Mutating a nanobody against an Asp23/Gls24 family protein

We start with a nanobody of 120 residues that sits against a helix and a neighboring strand of its target, an Asp23/Gls24 family envelope stress response protein from Candidatus Atribacteria bacterium 4572_76, or possibly one domain of it. Every structure and binding outcome here is computed, not measured.

The target sequence is: MRKIGERAIVRPPFSYFGKLYVSENAILDIIIYTLKDFKEVVKLGKSQISIKEEGILINISLVLRYGENIPQVGLKIQKSLKKELEYITGINVILINIFVYKLKY

The starting nanobody is: QVQLQESGGGLVQAGGSLRLSCAASGSIDSLGLFGWYRQAPGKQRELLASISSRGSPTYADSVKDRFTISRDNAKNTVYLQINSLKPEDTAVYYCNSLDANPGGDFDFYWGQGTQVTVSS

Here is the predicted structure of the unmutated complex.
């Protein structure tokens, strides 16, 4: 079993049907599949997902294609990740920090 | 370390069919999710279909009744059957893959693309 992470509660429910949880692994899957669409992204390195009462904090490390406009690509990724994560999970995304640690031709 | 090579594109008349191939080679540890995309000139790249390592496909609504994705794990090859082609399907078609590494990193690979041109 590769990853067993924390569980985030999908908005505190008022439902009498029980609680709904989203695992750290499910959040990571959304990140991976969102990044897969970006030709500028060569590798997703280590990520850290911090689960708080007010939402989630995301720190990701990326290798980008050499020659891309890093600030523009970074902002595009941050916007797309926030949008997808919040749409799919309903969890507030507090911050997405990106560390571009390498470029590759 | 993984190389993806698309093939099977070409010129075809409207209503025709093509079968695109995406062959993976190199240092292949575990090939995960494959996707087929296309990009027409001046347009954004769009996802058409994906197929998981277990053969589970998904499709964009715009193509789900005309396109079929499949994979042959023995050959490390993914296929996209494109039927009932329209001039609007003219584009460069790309495959990509997502590989999960033992260290917890994820690699994204893209092919160079194959041109599909549909004449009216």
């Amino acid at each position: 079993m590769r990853k067993i992470g924390e569980r985030a509660i999908v908005r505190p429910p008022f439902s009498y049907f029980g609680k709904l949880y989203v695992s750290e692994n499910a959040i990571l899957d959304i990140i991976i599949y969102t990044l897969k669409d970006f030709k500028e992204v060569v590798k997703l390195g280590k990520s850290q997902i911090s689960i708080k009462e007010e939402g989630i904090l995301i720190n990701i490390s990326l290798v980008l294609r050499y020659g891309e406009n890093i600030p523009q690509v970074g902002l595009k990724i941050q916007k797309s990740l926030k949008k997808e994560l919040e749409y799919i999970t309903g969890i507030n995304v507090i911050l997405i920090n990106i560390f571009v640690y390498k470029l590759k031709y | 370390q993984v190389q993806l090579q698309e093939s099977g594109g070409g010129l075809v008349q409207a209503g025709g069919s093509l079968r695109l191939s995406c062959a993976a080679s190199g240092s292949i540890d575990s090939l995960g999710l494959f996707g087929w995309y296309r990009q027409a000139p001046g347009k954004q790249r769009e996802l058409l279909a994906s197929i998981s390592s277990r053969g589970s496909p998904t499709y964009a609504d715009s193509v789900k009744d005309r396109f079929t994705i499949s994979r042959d794990n023995a050959k490390n090859t993914v296929y996209l059957q494109i039927n009932s082609l329209k001039p609007e399907d003219t584009a460069v078609y790309y495959c990509n893959s997502l590989d999960a590494n033992p260290g917890g990193d994820f690699d994204f690979y893209w092919g160079q693309g194959t041109q599909v041109t549909v004449s009216s």

Numbering runs sequentially along each chain, without an antibody scheme. The nanobody's CDR3 loop does most of the touching: F106 and F108 lie against hydrophobic target residues and form backbone hydrogen bonds with the strand at L44 and V42. Nearby, its D107 makes a salt bridge with target K43, while L33, N96 and L98 gather around K36 on the target helix. Framework residues Y37, R45 and W110 cover the target from D37 to K39.

Each candidate is built on the best design so far, our working design, and compared with it.

We begin with N96E/G103R. N96 hydrogen-bonds to both the side chain and backbone of target K36, while G103 has no steady contact. Given these mutations, the model expects greatly diminished binding. No reliable pose emerges, and we keep the start. Glutamate might seem a natural partner for lysine, but it cannot donate a hydrogen bond as asparagine does. That may matter, though G103R could also be responsible.

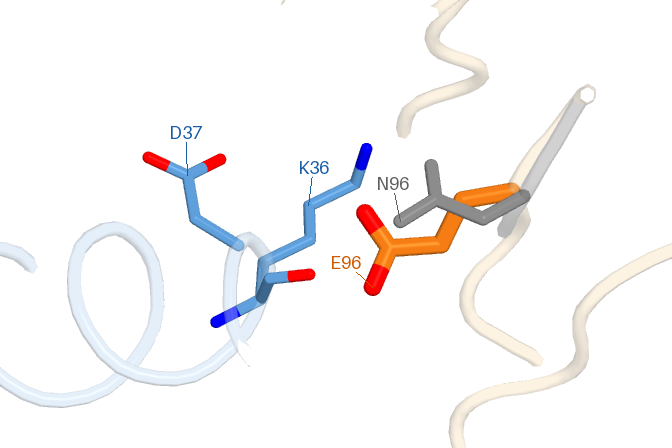
N96E overlaid on the earlier pose near target K36 and D37, with the old side chain gray, the new one orange and target residues blue. Here and below, any dashes link polar atoms that lie close in one sampled model; some don't hold up in repeat predictions, and the text doesn't count them.

Next is F106Y, which adds a hydroxyl to the ring touching target L28, I32 and L44. Its predicted affinity is higher, and it becomes the working design. Y106 keeps I32, L44 and the backbone hydrogen bond, but loses L28, and the nanobody's R45 now lies near the like charge of target K39. These contacts do not explain the gain.

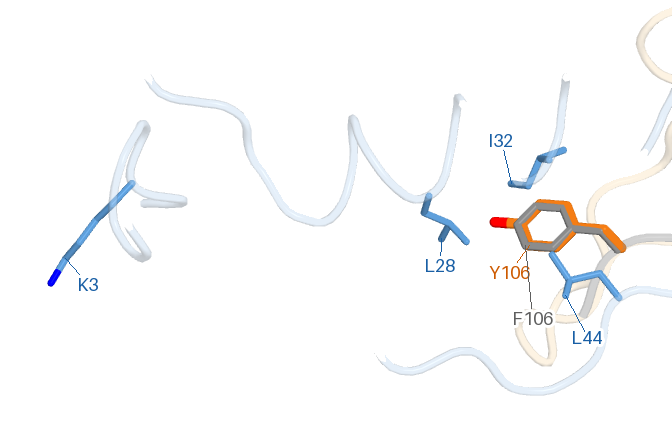
F106Y with target K3, L28, I32 and L44.

G35Y puts a large ring in CDR1, where glycine only grazes target K36. The computed effect on binding is strongly unfavorable, and we leave it behind. Y35 does pack against K36, and Y106 regains target L28. However, L33 loses K36, Y37 stops packing on target D37, and N96 loses its bond to the K36 backbone. The ring probably crowds out its neighbors.

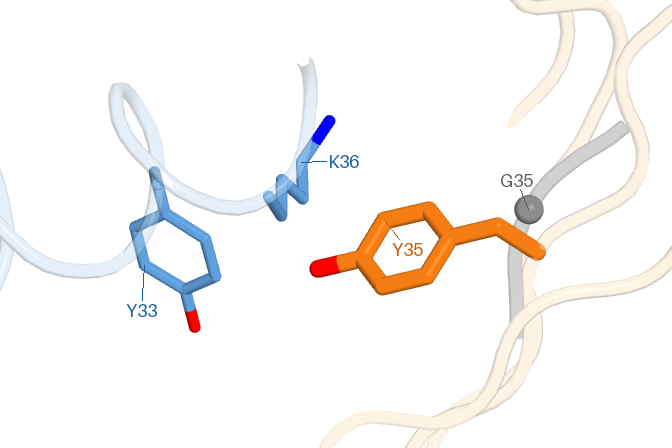
G35Y with target Y33 and K36.

F108R replaces a ring that touches target I32, L35, K36 and the whole stretch from V41 to L44. This binder is predicted to underperform the working design badly, so it is dropped. The model cannot place it with confidence. A charged side chain is probably costly to bury among these largely hydrophobic groups, especially with lysines alongside.

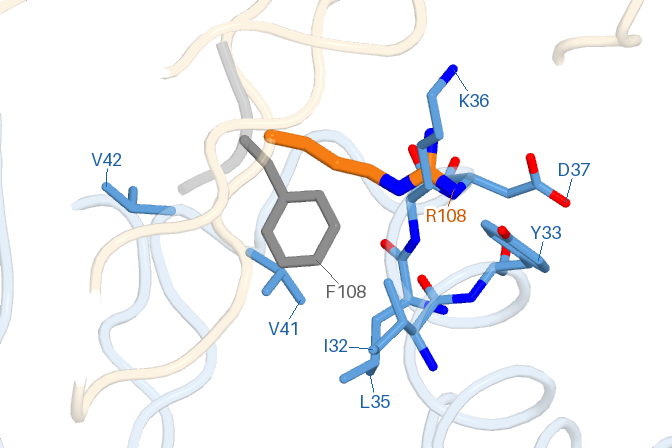
F108R overlaid on the earlier pose, among target residues including I32, L35, K36 and V42.

N96G/S97D removes the amide that bonds to target K36 and puts an acid in place of a serine that only brushes that lysine. With both present, modelled binding appears greatly diminished, and neither is kept. There is no dependable pose to inspect. Losing the amide's hydrogen bonds is a plausible cause, but we cannot separate the two mutations.

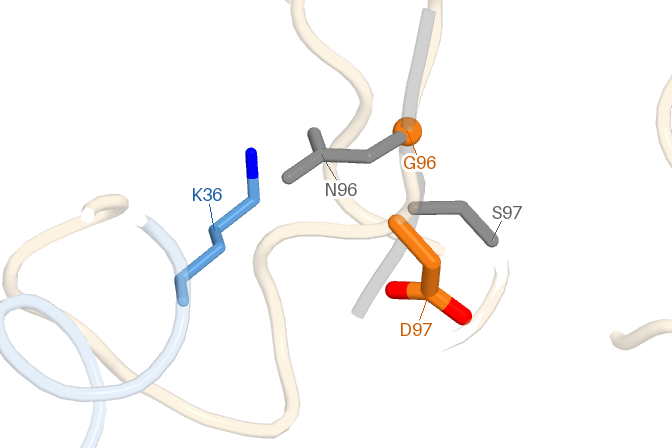
N96G/S97D overlaid on the earlier pose beside target K36.

G35D returns to the glycine at the edge of target K36, this time with a negative charge. The model expects much weaker binding, so glycine stays. D35 does form a salt bridge with K36, but L33 loses that lysine, and Y37 loses both its hydrogen bond and its packing with target D37. As with tyrosine, one new contact comes at the price of several, suggesting that this spot needs to stay open.

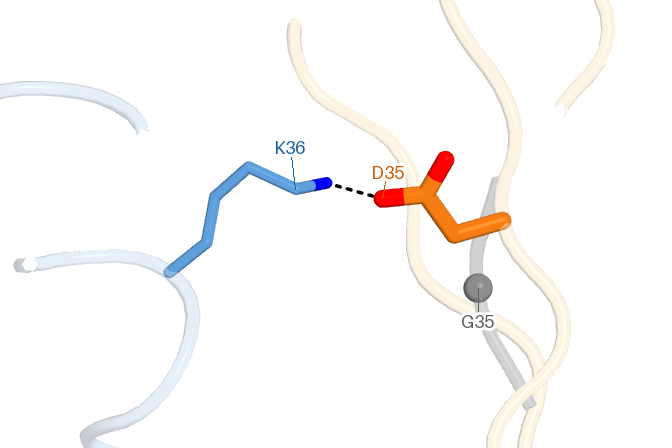
G35D beside target K36.

Now S97E, on its own, changes the serine that brushes target K36. Predicted affinity is about the same, and the working design stands. E97 makes no steady contact with the target, so its charge presumably has little to act on. Tolerating an acid here also hints that N96G was the more damaging half of N96G/S97D, although aspartate and glutamate need not behave alike.

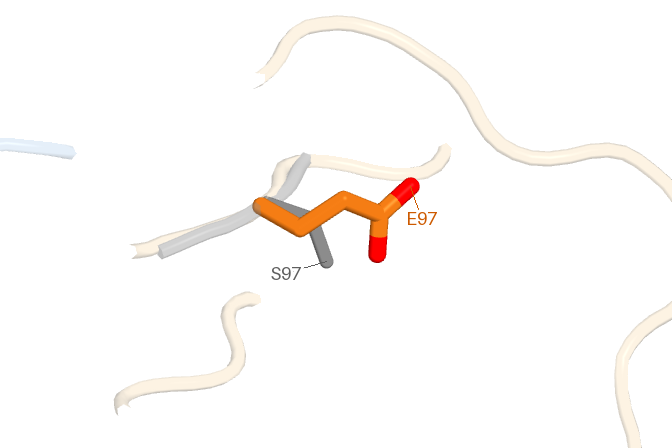
S97E, with no target residue close enough to be drawn.

G35K/D107G places a lysine where glycine skims target K36, and removes the aspartate paired with target K43. The computed effect is strongly unfavorable, and the pair is set aside. No convincing pose is found. Crowding at position 35, repulsion between lysines and the missing salt bridge could each contribute.

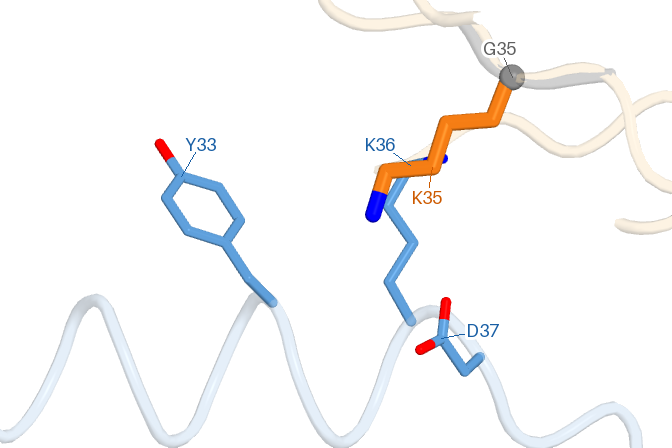
G35K overlaid on the earlier pose near target Y33, K36 and D37.

G104A/F108Y adds a methyl where the loop lightly meets target G45, and a hydroxyl to the ring lodged between the target's helix and strand. This candidate is predicted to fall far short of the working design, which we retain. Its pose is uncertain. The hydroxyl that helped at position 106 may find no room in this more enclosed site, or the loop may need glycine's flexibility at 104.

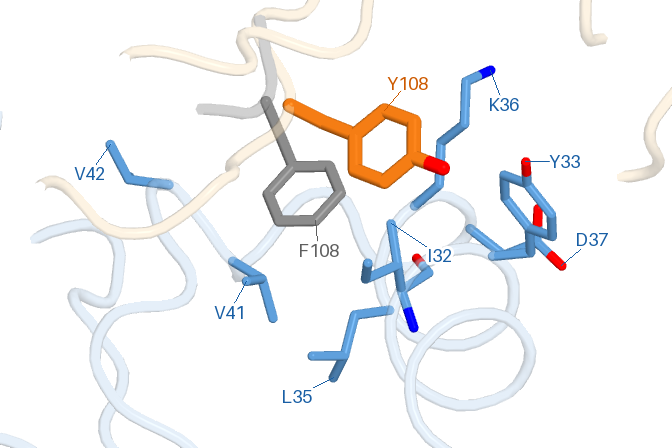
F108Y overlaid on the earlier pose, among target residues including I32, L35, K36 and V42.

G104E/Y106H changes that same glycine by target G45, along with the tyrosine resting on I32 and L44. In the model, binding appears sharply reduced, and we carry neither forward. The complex has no trustworthy pose. Histidine is smaller and more polar than tyrosine and may cover this hydrophobic patch poorly, but the glutamate could equally be disturbing the loop.

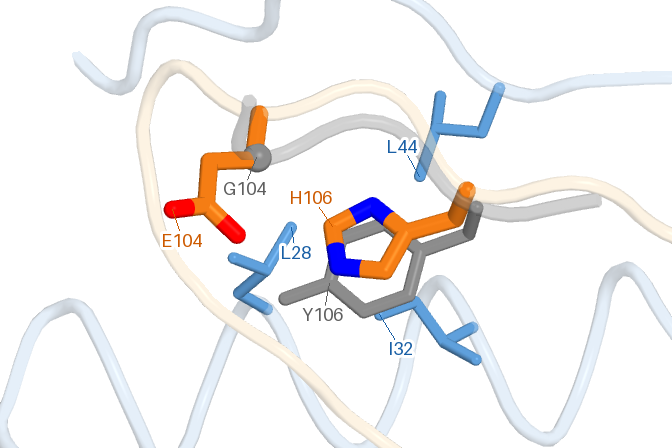
G104E/Y106H overlaid on the earlier pose near target L28, I32 and L44.

L98R swaps out a leucine that rests against I32, Y33 and K36 of the target helix. The model expects weaker binding, so we keep leucine. The nanobody adopts a different pose, in which R98 packs against K36 and hydrogen-bonds to the backbone of target K36, F38, K39 and V41. Those bonds apparently do not make up for leaving the original arrangement and its hydrophobic contact with I32.

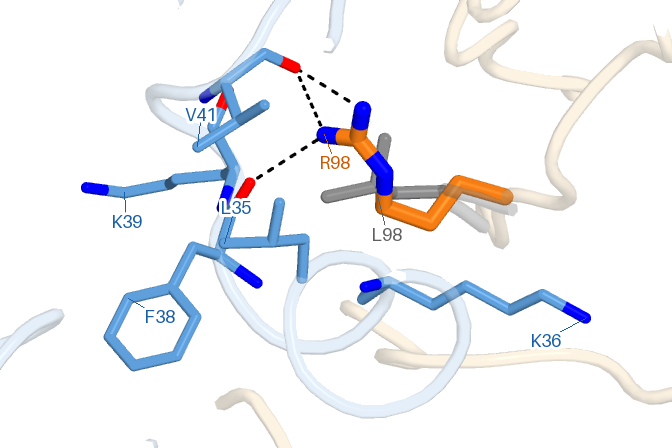
L98R with target L35, K36, F38, K39 and V41, the old binder overlaid on the new pose.

Y106H/F108H changes both aromatic residues along the target strand, one touching I32 and L44, the other reaching from I32 and L35 across to V41 through L44. Predicted affinity is far lower, and the working design is unchanged. Again the model settles on no clear pose. Two polar rings are probably poor substitutes on this hydrophobic surface, though we cannot say what each costs.

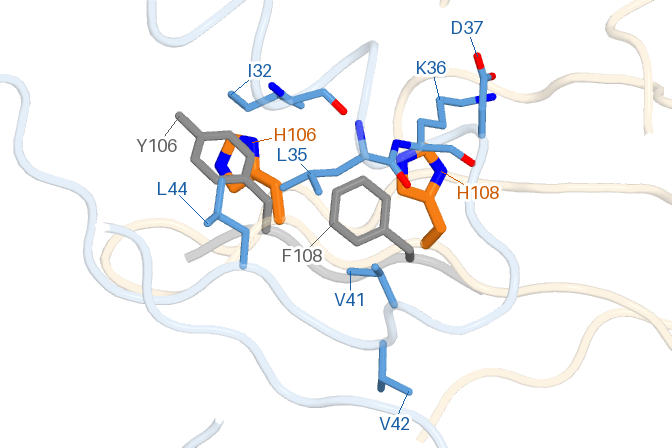
Y106H/F108H overlaid on the earlier pose, with target residues including I32, L35, V42 and L44.

L33I/L98V alters two leucines facing the target helix: both touch Y33 and K36, and L98 also reaches I32. The computed effect is favorable, and the pair joins F106Y in the working design. I33 keeps both contacts, while the shorter V98 holds I32 and K36 but lets go of Y33. Elsewhere, Y106 regains target L28 and W110 loses a contact with target D37. These side chains, branched closer to the backbone, may let the loops settle more snugly, but neither mutation can claim the credit alone.

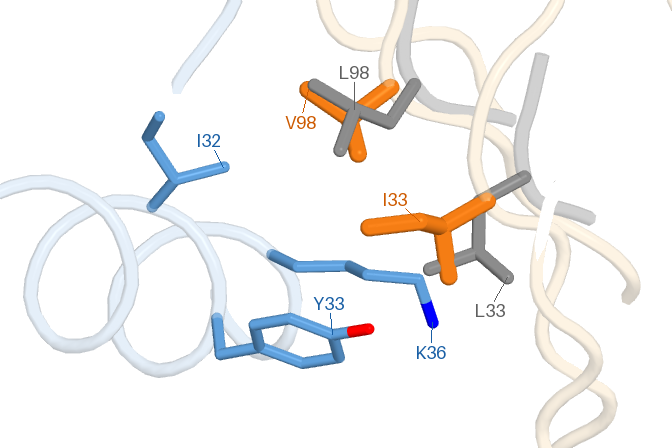
L33I/L98V with target I32, Y33 and K36.

P102I/F108V replaces a proline with no steady target contact and the phenylalanine spanning the target's helix and strand. This binder is predicted to do much worse than the new working design and is discarded. It has no reliable pose. Valine is hydrophobic but probably too short to fill the site, and removing proline may also loosen the loop.

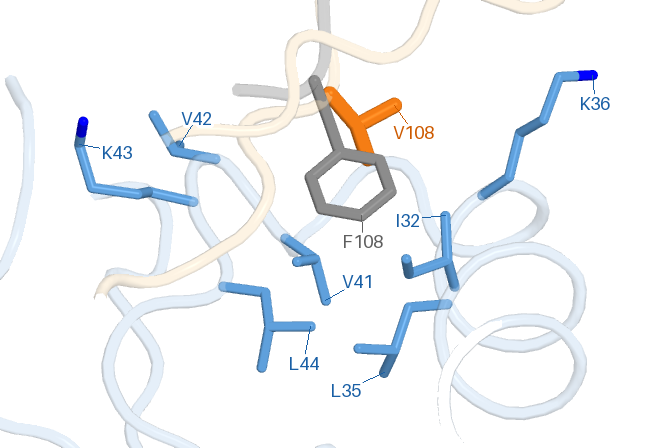
P102I/F108V shown at position 108, overlaid on the earlier pose near target I32, L35, K36 and V41 through L44.

N101Q/F108L lengthens a residue that grazes target K43 and puts leucine in place of that same phenylalanine. With these mutations, modelled binding appears diminished, so we pass on them. Q101 has no steady contact. L108 keeps target K36, V41, V42, K43 and the backbone bond, but loses I32, L35 and L44. The nanobody's S50 gains a hydrogen bond to K36, while N96 and D105 stop packing on K36 and K43, respectively. Leucine seems to fill only part of the site, although N101Q may share in the loss.

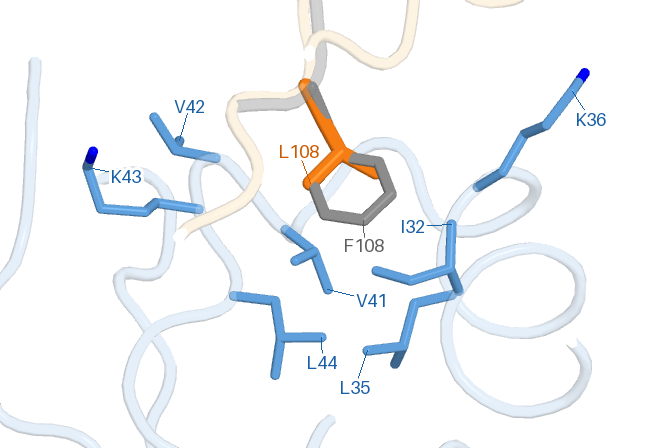
F108L with target I32, L35, K36 and V41 through L44.

G104R/Y106L changes the glycine near target G45 and the tyrosine now covering L28, I32 and L44. The model expects greatly weakened binding, and the working design stays. R104 finds no steady partner, and L106 keeps I32, L44 and the backbone bond but loses L28. Framework Y37 and R45 also lose hydrogen bonds to target K36 and the D37 backbone, respectively. Since F106Y improved the prediction while losing L28, that contact alone is an unlikely explanation. The missing ring, an altered loop, or both may shift the wider interface.

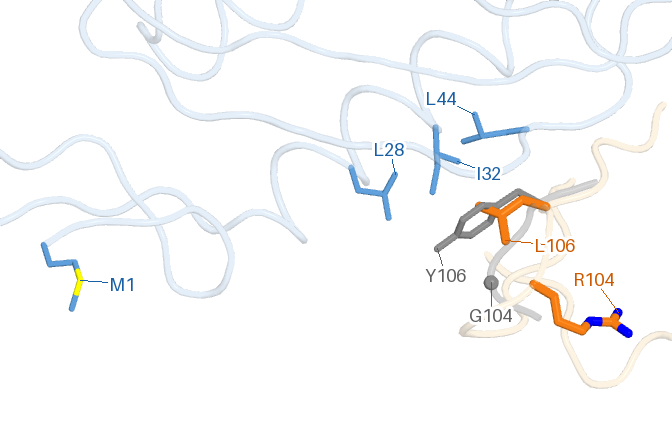
G104R/Y106L with target M1, L28, I32 and L44.

The best design overall is therefore L33I/L98V/F106Y. It has a confidently modelled interface and is predicted to bind far better than the start.

Its sequence is: QVQLQESGGGLVQAGGSLRLSCAASGSIDSLGIFGWYRQAPGKQRELLASISSRGSPTYADSVKDRFTISRDNAKNTVYLQINSLKPEDTAVYYCNSVDANPGGDYDFYWGQGTQVTVSS

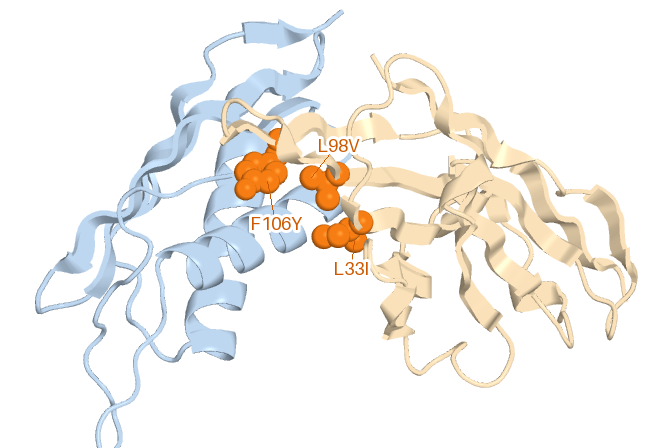
The final complex, with the target pale blue, the binder pale orange and the side chains that differ from the start as orange spheres.

So what does this target want? The predictions favor two aromatic side chains between its helix and strand, with backbone hydrogen bonds to V42 and L44. At binder position 108 that means phenylalanine: every candidate replacing it fares worse, though only arginine was tried alone. At 106, tyrosine is preferred over phenylalanine.

Against target I32, Y33 and K36, the predictions favor compact hydrophobic residues, with I33 and V98 as a pair, plus the hydrogen bonds of N96 and the space left by G35. The best design also retains D105 and D107 opposite target K43, and framework Y37, R45 and W110 along target K36 to K39. Glycine is the cautious choice at 104, though it was never changed alone.

The modelled outcomes argue against adding a side chain at 35, even one that makes a salt bridge, against arginine at 98 or 108, and, more tentatively, against smaller or more polar replacements for the two rings.